# Side-chain changes in a minibinder against an archaeal DUF5615 protein

A helical valine is the hub of this binding site, touched by side chains from all three helices of the starting design. The target is a DUF5615 domain-containing protein from Archaea, and the binder is a 78-residue minibinder. Every structure and every effect on binding described here is predicted by computation, not measured.

Target sequence: MECITIQHGEIRDNRTLDDLLKSGIEELFVVDLDSIRSGAPNLKLYGSLSKYFELIVMNYPYRVSDLIDTFVSGASRVVISNDITDRLIREYLSVSDQLVMKYANNTTCRVFSLLGGNMFLSNIEINMIYSTLYAYGVRIQSNTAITKRDSQKIIILDNFPAQEFQ

Starting binder: MEEEIEKLIDKLAELFADMYGPLLDYTPEEAKEHFRKNLKRLKKKFSKEKMSKFLKALKEALKAYKKERKEQFGEEEE

Predicted structure:
């Protein structure tokens, strides 16, 4: 699954939109730095990209209204932070079953799973990269890892921008 | 009912387009079609229970937005 970063309303990648269109990909993983850092999601760009790709948007919504805006603007799945309250987890899960939590071995991820969350984002460190990730004891063979437990899925990035999230 | 969900999708797409369309540089027709298409895509992805709750949450968010807009810019009649 191809991954791009966006900031200030623009694609922040060495590839243009035309390059991505010519590649023939159907799914696009989008990391929104403005949303993650400042709570300012690039909703217009989600809309533009969603015309051509099925979007997985990593923007760490701050509240339910931000999550709703993200889906309505064009996201098919949303990656949420693992540093949020149990109340917020319940609110997010009450309105969507298309949530991906950033995996960590912590109480928040366990609560997400117990409340019915079934998708986690995981990454290997440092060497960056564009390589297979391990989480929750999963077998990793593709852009999407599936846990052996209860049909849980883990989404794997081909191209994770290590500088901004490690 | 399926028909009631489709009517709600059409209504909410129009309201959401009114709220966000100008901010996204869409014409009114483009905005309505964009958000209608997105809500229908979510209907295919979300379970029926979650879609119903999602649409209720969207409706409440739009009510709050309209109330805030009236307070900031004075009274408007629709």
């Amino acid at each position: 699954m191809e991954c791009i970063t966006i900031q200030h309303g623009e694609i922040r990648d060495n590839r243009t939109l035309d390059d991505l269109l010519k590649s023939g990909i159907e799914e696009l993983f989008v990391v929104d730095l403005d949303s993650i850092r400042s709570g300012a999601p690039n909703l217009k760009l989600y809309g533009s990209l969603s015309k051509y790709f099925e979007l997985i948007v990593m923007n760490y919504p701050y509240r339910v209204s931000d999550l709703i805006d993200t889906f309505v603007s064009g996201a098919s799945r949303v990656v949420i932070s693992n540093d949020i309250t149990d109340r917020l987890i319940r609110e997010y899960l009450s309105v969507s079953d298309q949530l991906v939590m950033k995996y960590a071995n912590n109480t928040t991820c366990r609560v997400f799973s117990l409340l019915g969350g079934n998708m986690f984002l995981s990454n290997i460190e440092i060497n960056m990269i564009y390589s297979t990730l391990y989480a929750y004891g999963v077998r990793i063979q593709s852009n999407t890892a599936i846990t052996k437990r209860d049909s849980q899925k883990i989404i794997i990035l081909d191209n994770f921008p290590a500088q901004e999230f490690q | 009912m399926e028909e009631e969900i489709e009517k709600l999708i059409d209504k909410l797409a129009e309201l959401f387009a009114d709220m966000y369309g100008p901010l996204l540089d869409y014409t009114p027709e483009e905005a309505k079609e964009h958000f209608r298409k997105n809500l229908k895509r979510l209907k295919k992805k979300f379970s029926k229970e979650k879609m119903s709750k999602f649409l209720k949450a969207l409706k409440e968010a739009l009510k709050a937005y309209k109330k805030e807009r009236k307070e900031q810019f004075g009274e408007e009649e629709e």

At the start, binder F16, F35, L39, F54 and L58 surround that valine, target V72. Binder helix 2 hydrogen-bonds to the target backbone from V72 to A75, while the following loop and helix 3 meet target L93 to Q98. On another flank, binder D25 forms a salt bridge with target K44. Each variant makes one change to the best design so far.

Variant 1. Provided K50E is present, the binder's hold on the target is predicted to loosen greatly. In helix 3, binder K50 hydrogen-bonds to the backbone of target L93 and lies against V95, S96 and D97. Glutamate cannot donate that bond and would bring negative charge toward D97. This explanation is an inference, since the variant cannot be placed reliably on the target. K50 stays.

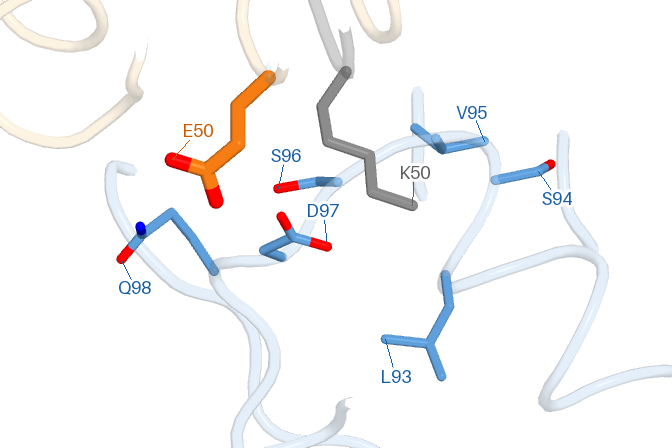
K50E beside target L93 to Q98, with the old side chain gray, the new one orange and target residues blue. In every panel, a dashed line is a polar contact in that particular model; some don't hold up in repeat predictions, and the text doesn't count them.

Variant 2. Following Y26Q, the binder is expected to bind more tightly than the starting design. Binder Y26, in a loop, only grazes target G47, S48 and K51, and glutamine makes no lasting contact there. Binder L24 gains a contact with target L43, so removing the ring may let a neighbor settle, although position 26's own contacts do not explain the gain. Y26Q is carried forward.

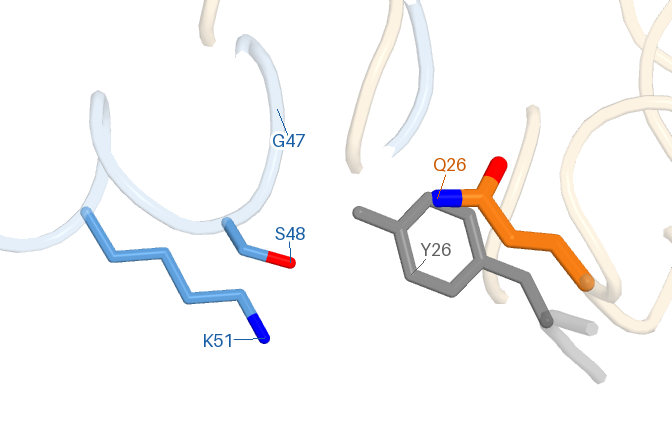
Y26Q with target G47, S48 and K51.

Variant 3. After K45E, the binder shows a predicted loss in affinity relative to the best design so far. Binder K45, in helix 2, forms a salt bridge with target E54, though it also sits near the positive target R77. Glutamate keeps the contacts with target Q98 and adds a hydrogen bond to target S76, but faces E54 with a like charge. That reversal probably outweighs the new bond, and the change is dropped.

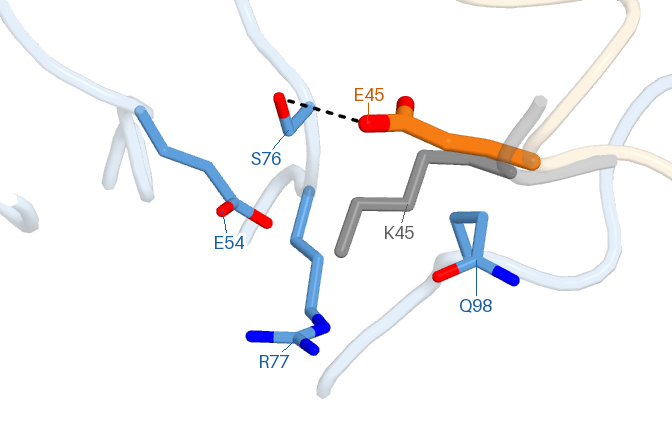
K45E with target E54, S76, R77 and Q98.

Variant 4. Carrying K50E, now alongside Y26Q, the binder is greatly impaired in modeled binding. Glutamate gives up the lysine's contacts with target L93, V95 and S96, and sits against the like-charged D97, bonding to its backbone. Binder K53 picks up the L93 hydrogen bond and a salt bridge with D97, and binder A57 reaches V95. These adjustments apparently cannot replace K50, which is kept.

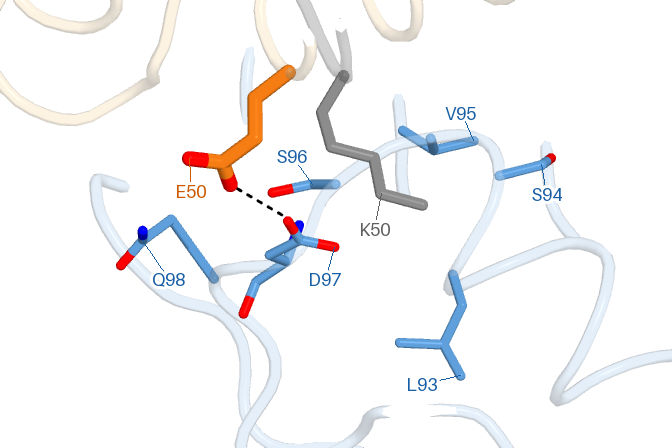
K50E with the target stretch from L93 to Q98.

Variant 5. With S47F, computed affinity is far lower than for the best design so far. Binder S47, in the loop before helix 3, hydrogen-bonds to target D97 through both backbone and side chain. Phenylalanine has no hydroxyl and is much bulkier, so it plausibly spoils this close polar fit. No dependable bound arrangement emerges, and serine remains.

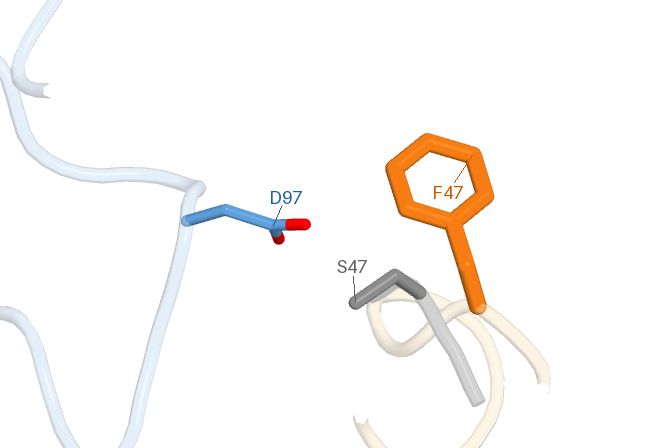
S47F laid onto the earlier design's pose, next to target D97.

Variant 6. The change modeled here is L24F, and it appears to enhance binding. In helix 1, binder L24 rests against target L43 and K44. Phenylalanine keeps both contacts and also reaches target S73, while binder Y20 stops nestling against target D69. The larger ring probably covers more of this patch, where leucine and the hydrocarbon stem of lysine offer nonpolar surface. L24F joins Y26Q.

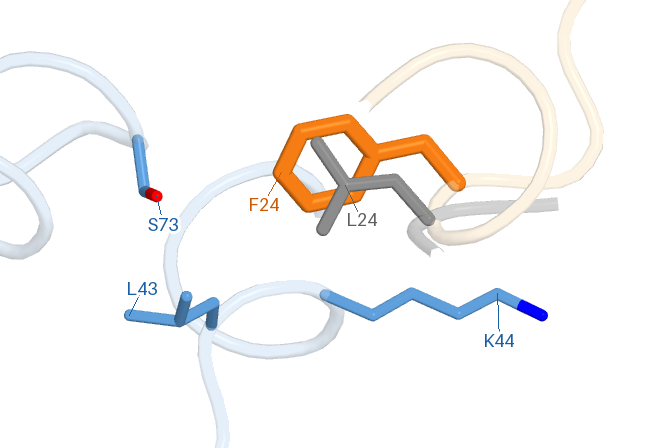
L24F with target L43, K44 and S73.

Variant 7. Provided K45E is added to the design bearing L24F and Y26Q, the binder's hold is predicted to loosen sharply. The change again removes the salt bridge to target E54, and this time the complex has no trustworthy geometry. Charge repulsion fits both results at this position, but the contacts do not say why this loss is larger. K45 is retained.

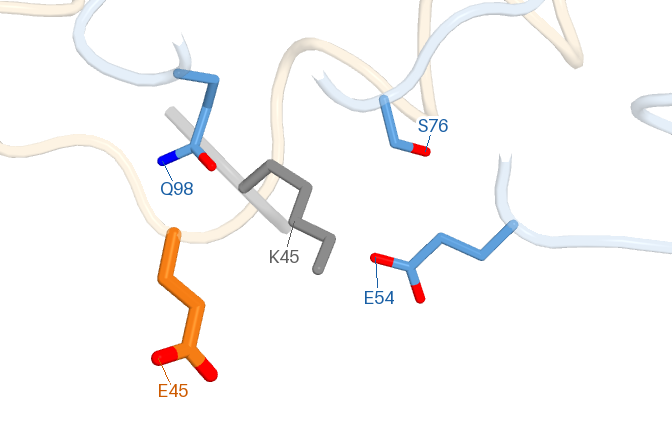
K45E laid onto the earlier design's pose, with target E54, S76 and Q98.

Variant 8. Following Y20F, the binder is expected to bind more tightly than the best design so far. Binder Y20, in helix 1, hydrogen-bonds to target D69. Without the hydroxyl, the ring simply leans on D69, and binder Y65 in helix 3 now touches that aspartate and hydrogen-bonds to it. The gain may arise because D69 keeps a polar partner while acquiring closer packing. Y20F is carried forward with L24F and Y26Q.

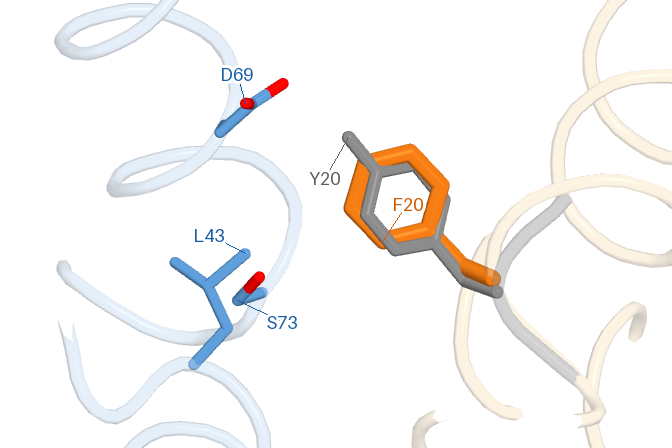
Y20F with target L43, D69 and S73.

Variant 9. After N38E, the binder shows a large predicted loss in affinity. Binder N38, in helix 2, touches target V72 and hydrogen-bonds to the backbone of V72 and S73. Its short, neutral amide can donate bonds to backbone carbonyls, which the longer, charged glutamate cannot. A mismatch in reach and chemistry is the likely cause, though the variant's placement is too uncertain to confirm it. N38 stays.

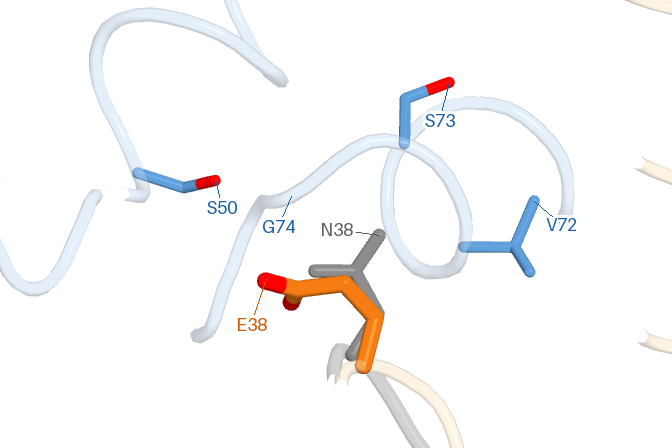
N38E laid onto the earlier design's pose, with target S50, V72, S73 and G74.

Variant 10. Carrying R41Y, the binder is severely impaired in computed binding. Binder R41, in helix 2, lies against target G74 and hydrogen-bonds to target S76 and the backbone of F71, G74 and A75. The tyrosine variant finds no convincing position on the target. A broad, rigid ring may fit poorly where a flexible chain lay, and the change is discarded.

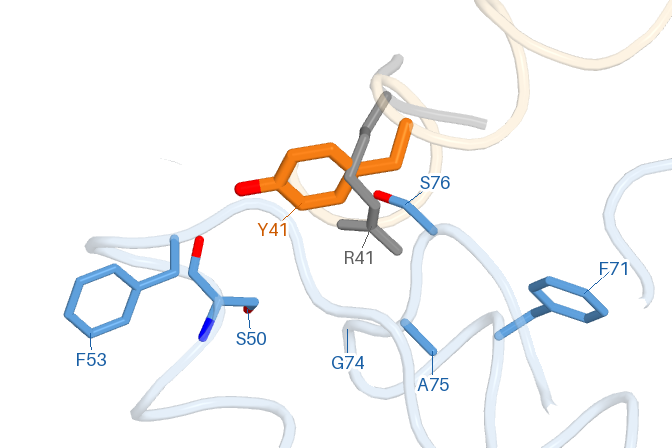
R41Y laid onto the earlier design's pose, with target S50, F53, F71 and G74 to S76.

Variant 11. With R41P, predicted affinity is far lower than for the best design so far. Proline cannot reproduce the arginine's reach toward target F71 and G74 to S76. It also lacks the backbone NH that a helix needs, so it may distort binder helix 2, which carries several other interface residues. The bound structure is too uncertain to check this, and R41 remains.

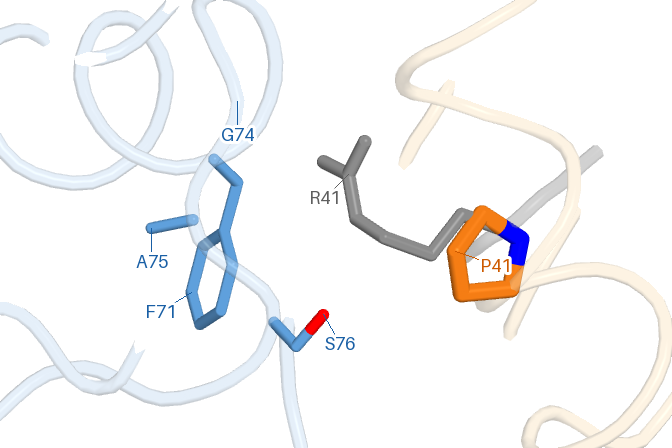
R41P laid onto the earlier design's pose, with target F71, G74, A75 and S76.

Variant 12. The change modeled here is R41M, and it appears to leave binding about the same. Methionine makes none of the arginine's hydrogen bonds and only touches target S76, while binder N38 loses its packing against target V72. The arginine's bonds therefore seem to bring little net benefit, perhaps because polar groups must shed water to form them. A flexible, helix-compatible chain may be enough. The best design so far keeps R41.

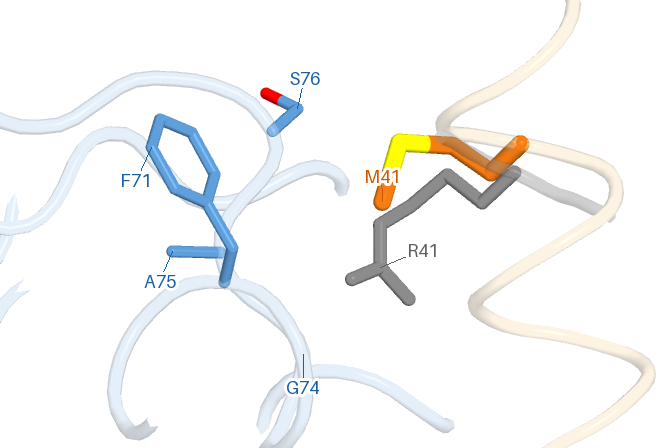
R41M with target F71, G74, A75 and S76.

Variant 13. Provided N38R is present, the binder's hold is expected to loosen greatly. Arginine bonds to the backbone of target F71 and A75 instead of V72 and S73, and rests on G74. Binder K50 gains contacts with target L93 and S94, as does binder F54 with V72. However, binder F20 and L23 lose their contacts with target D69 and L43, and binder H34 loses its bond to S73. The long side chain seems to shift the interface, again suggesting that asparagine's size matters. The change is dropped.

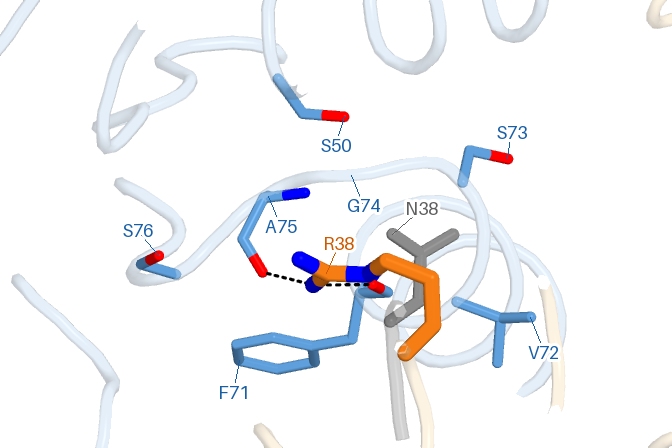
N38R with target S50 and F71 to S76.

Variant 14. Following F16Y, the binder is predicted to bind less tightly. Either ring at this helix 1 position touches target V72. With tyrosine, binder H34 gains a contact with target G47, but binder F20, L23 and F24 lose theirs with target D69, L43 and S73, respectively. Accommodating a hydroxyl in this nonpolar cluster probably nudges helix 1 out of place. F16 is kept.

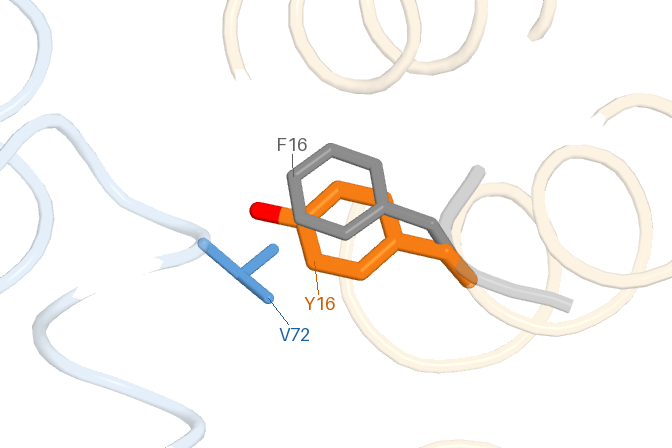
F16Y with target V72.

Variant 15. After K50E, now on the design with Y20F, L24F and Y26Q, the binder shows a large loss in computed affinity. Before the change, binder K50 still bonds to the backbone of target L93 and lies along V95 to D97. Afterward, no reliable complex is predicted. Trading a hydrogen-bond donor for an acid near D97 seems costly in each background tried, and lysine stays.

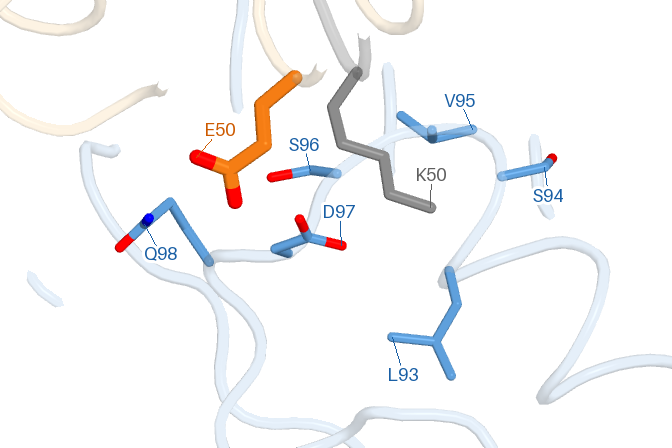
K50E with target L93, S94, V95, S96, D97 and Q98.

Variant 16. Carrying F54M, the binder is impaired in predicted binding relative to the best design so far. Binder F54, in helix 3, sits against target I68 and F71. Methionine keeps I68 but exchanges F71 for target V95. Binder F16, L23 and F24 also lose contacts with target V72, L43 and S73, respectively. The rigid aromatic contact with F71 may help seat the whole binder, and F54 is retained.

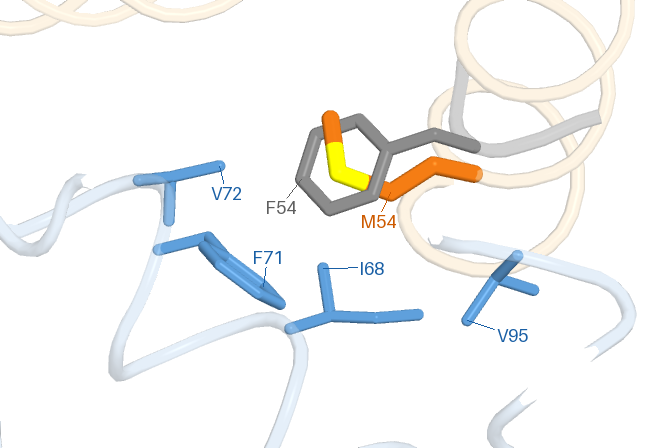
F54M with target I68, F71, V72 and V95.

The best design overall is variant 8, which combines Y20F, L24F and Y26Q. It is predicted to bind far better than the start, and its interface is modeled with confidence.

Final binder: MEEEIEKLIDKLAELFADMFGPLFDQTPEEAKEHFRKNLKRLKKKFSKEKMSKFLKALKEALKAYKKERKEQFGEEEE

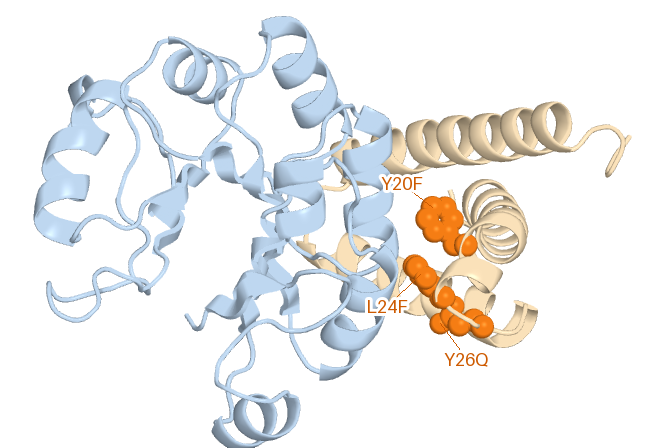
The whole final complex, with the target pale blue, the binder pale orange and the side chains changed by Y20F, L24F and Y26Q as orange spheres.

The predictions favor a nonpolar cover over target I68, F71 and V72, supplied by binder F16, F35, L42, F46, F54 and L58. Phenylalanine fares better than tyrosine at binder position 16 and better than methionine at 54. It is also favored at 24, against target L43, K44 and S73, and at 20, with binder Y65 supplying the hydrogen bond to target D69. At binder position 26, glutamine is preferred to tyrosine despite making no steady contact.

Around that core, the predictions favor specific polar partners: binder N38 for the backbone of target V72 and S73, binder S47 for target D97, and binder K45 and K50 near target E54 and D97. Binder position 41 accepts a flexible arginine or methionine. The changes to avoid in the binder, on these predictions, are glutamate at 38, 45 or 50, arginine at 38, a bulky ring at 41 or 47, and proline at 41 within helix 2.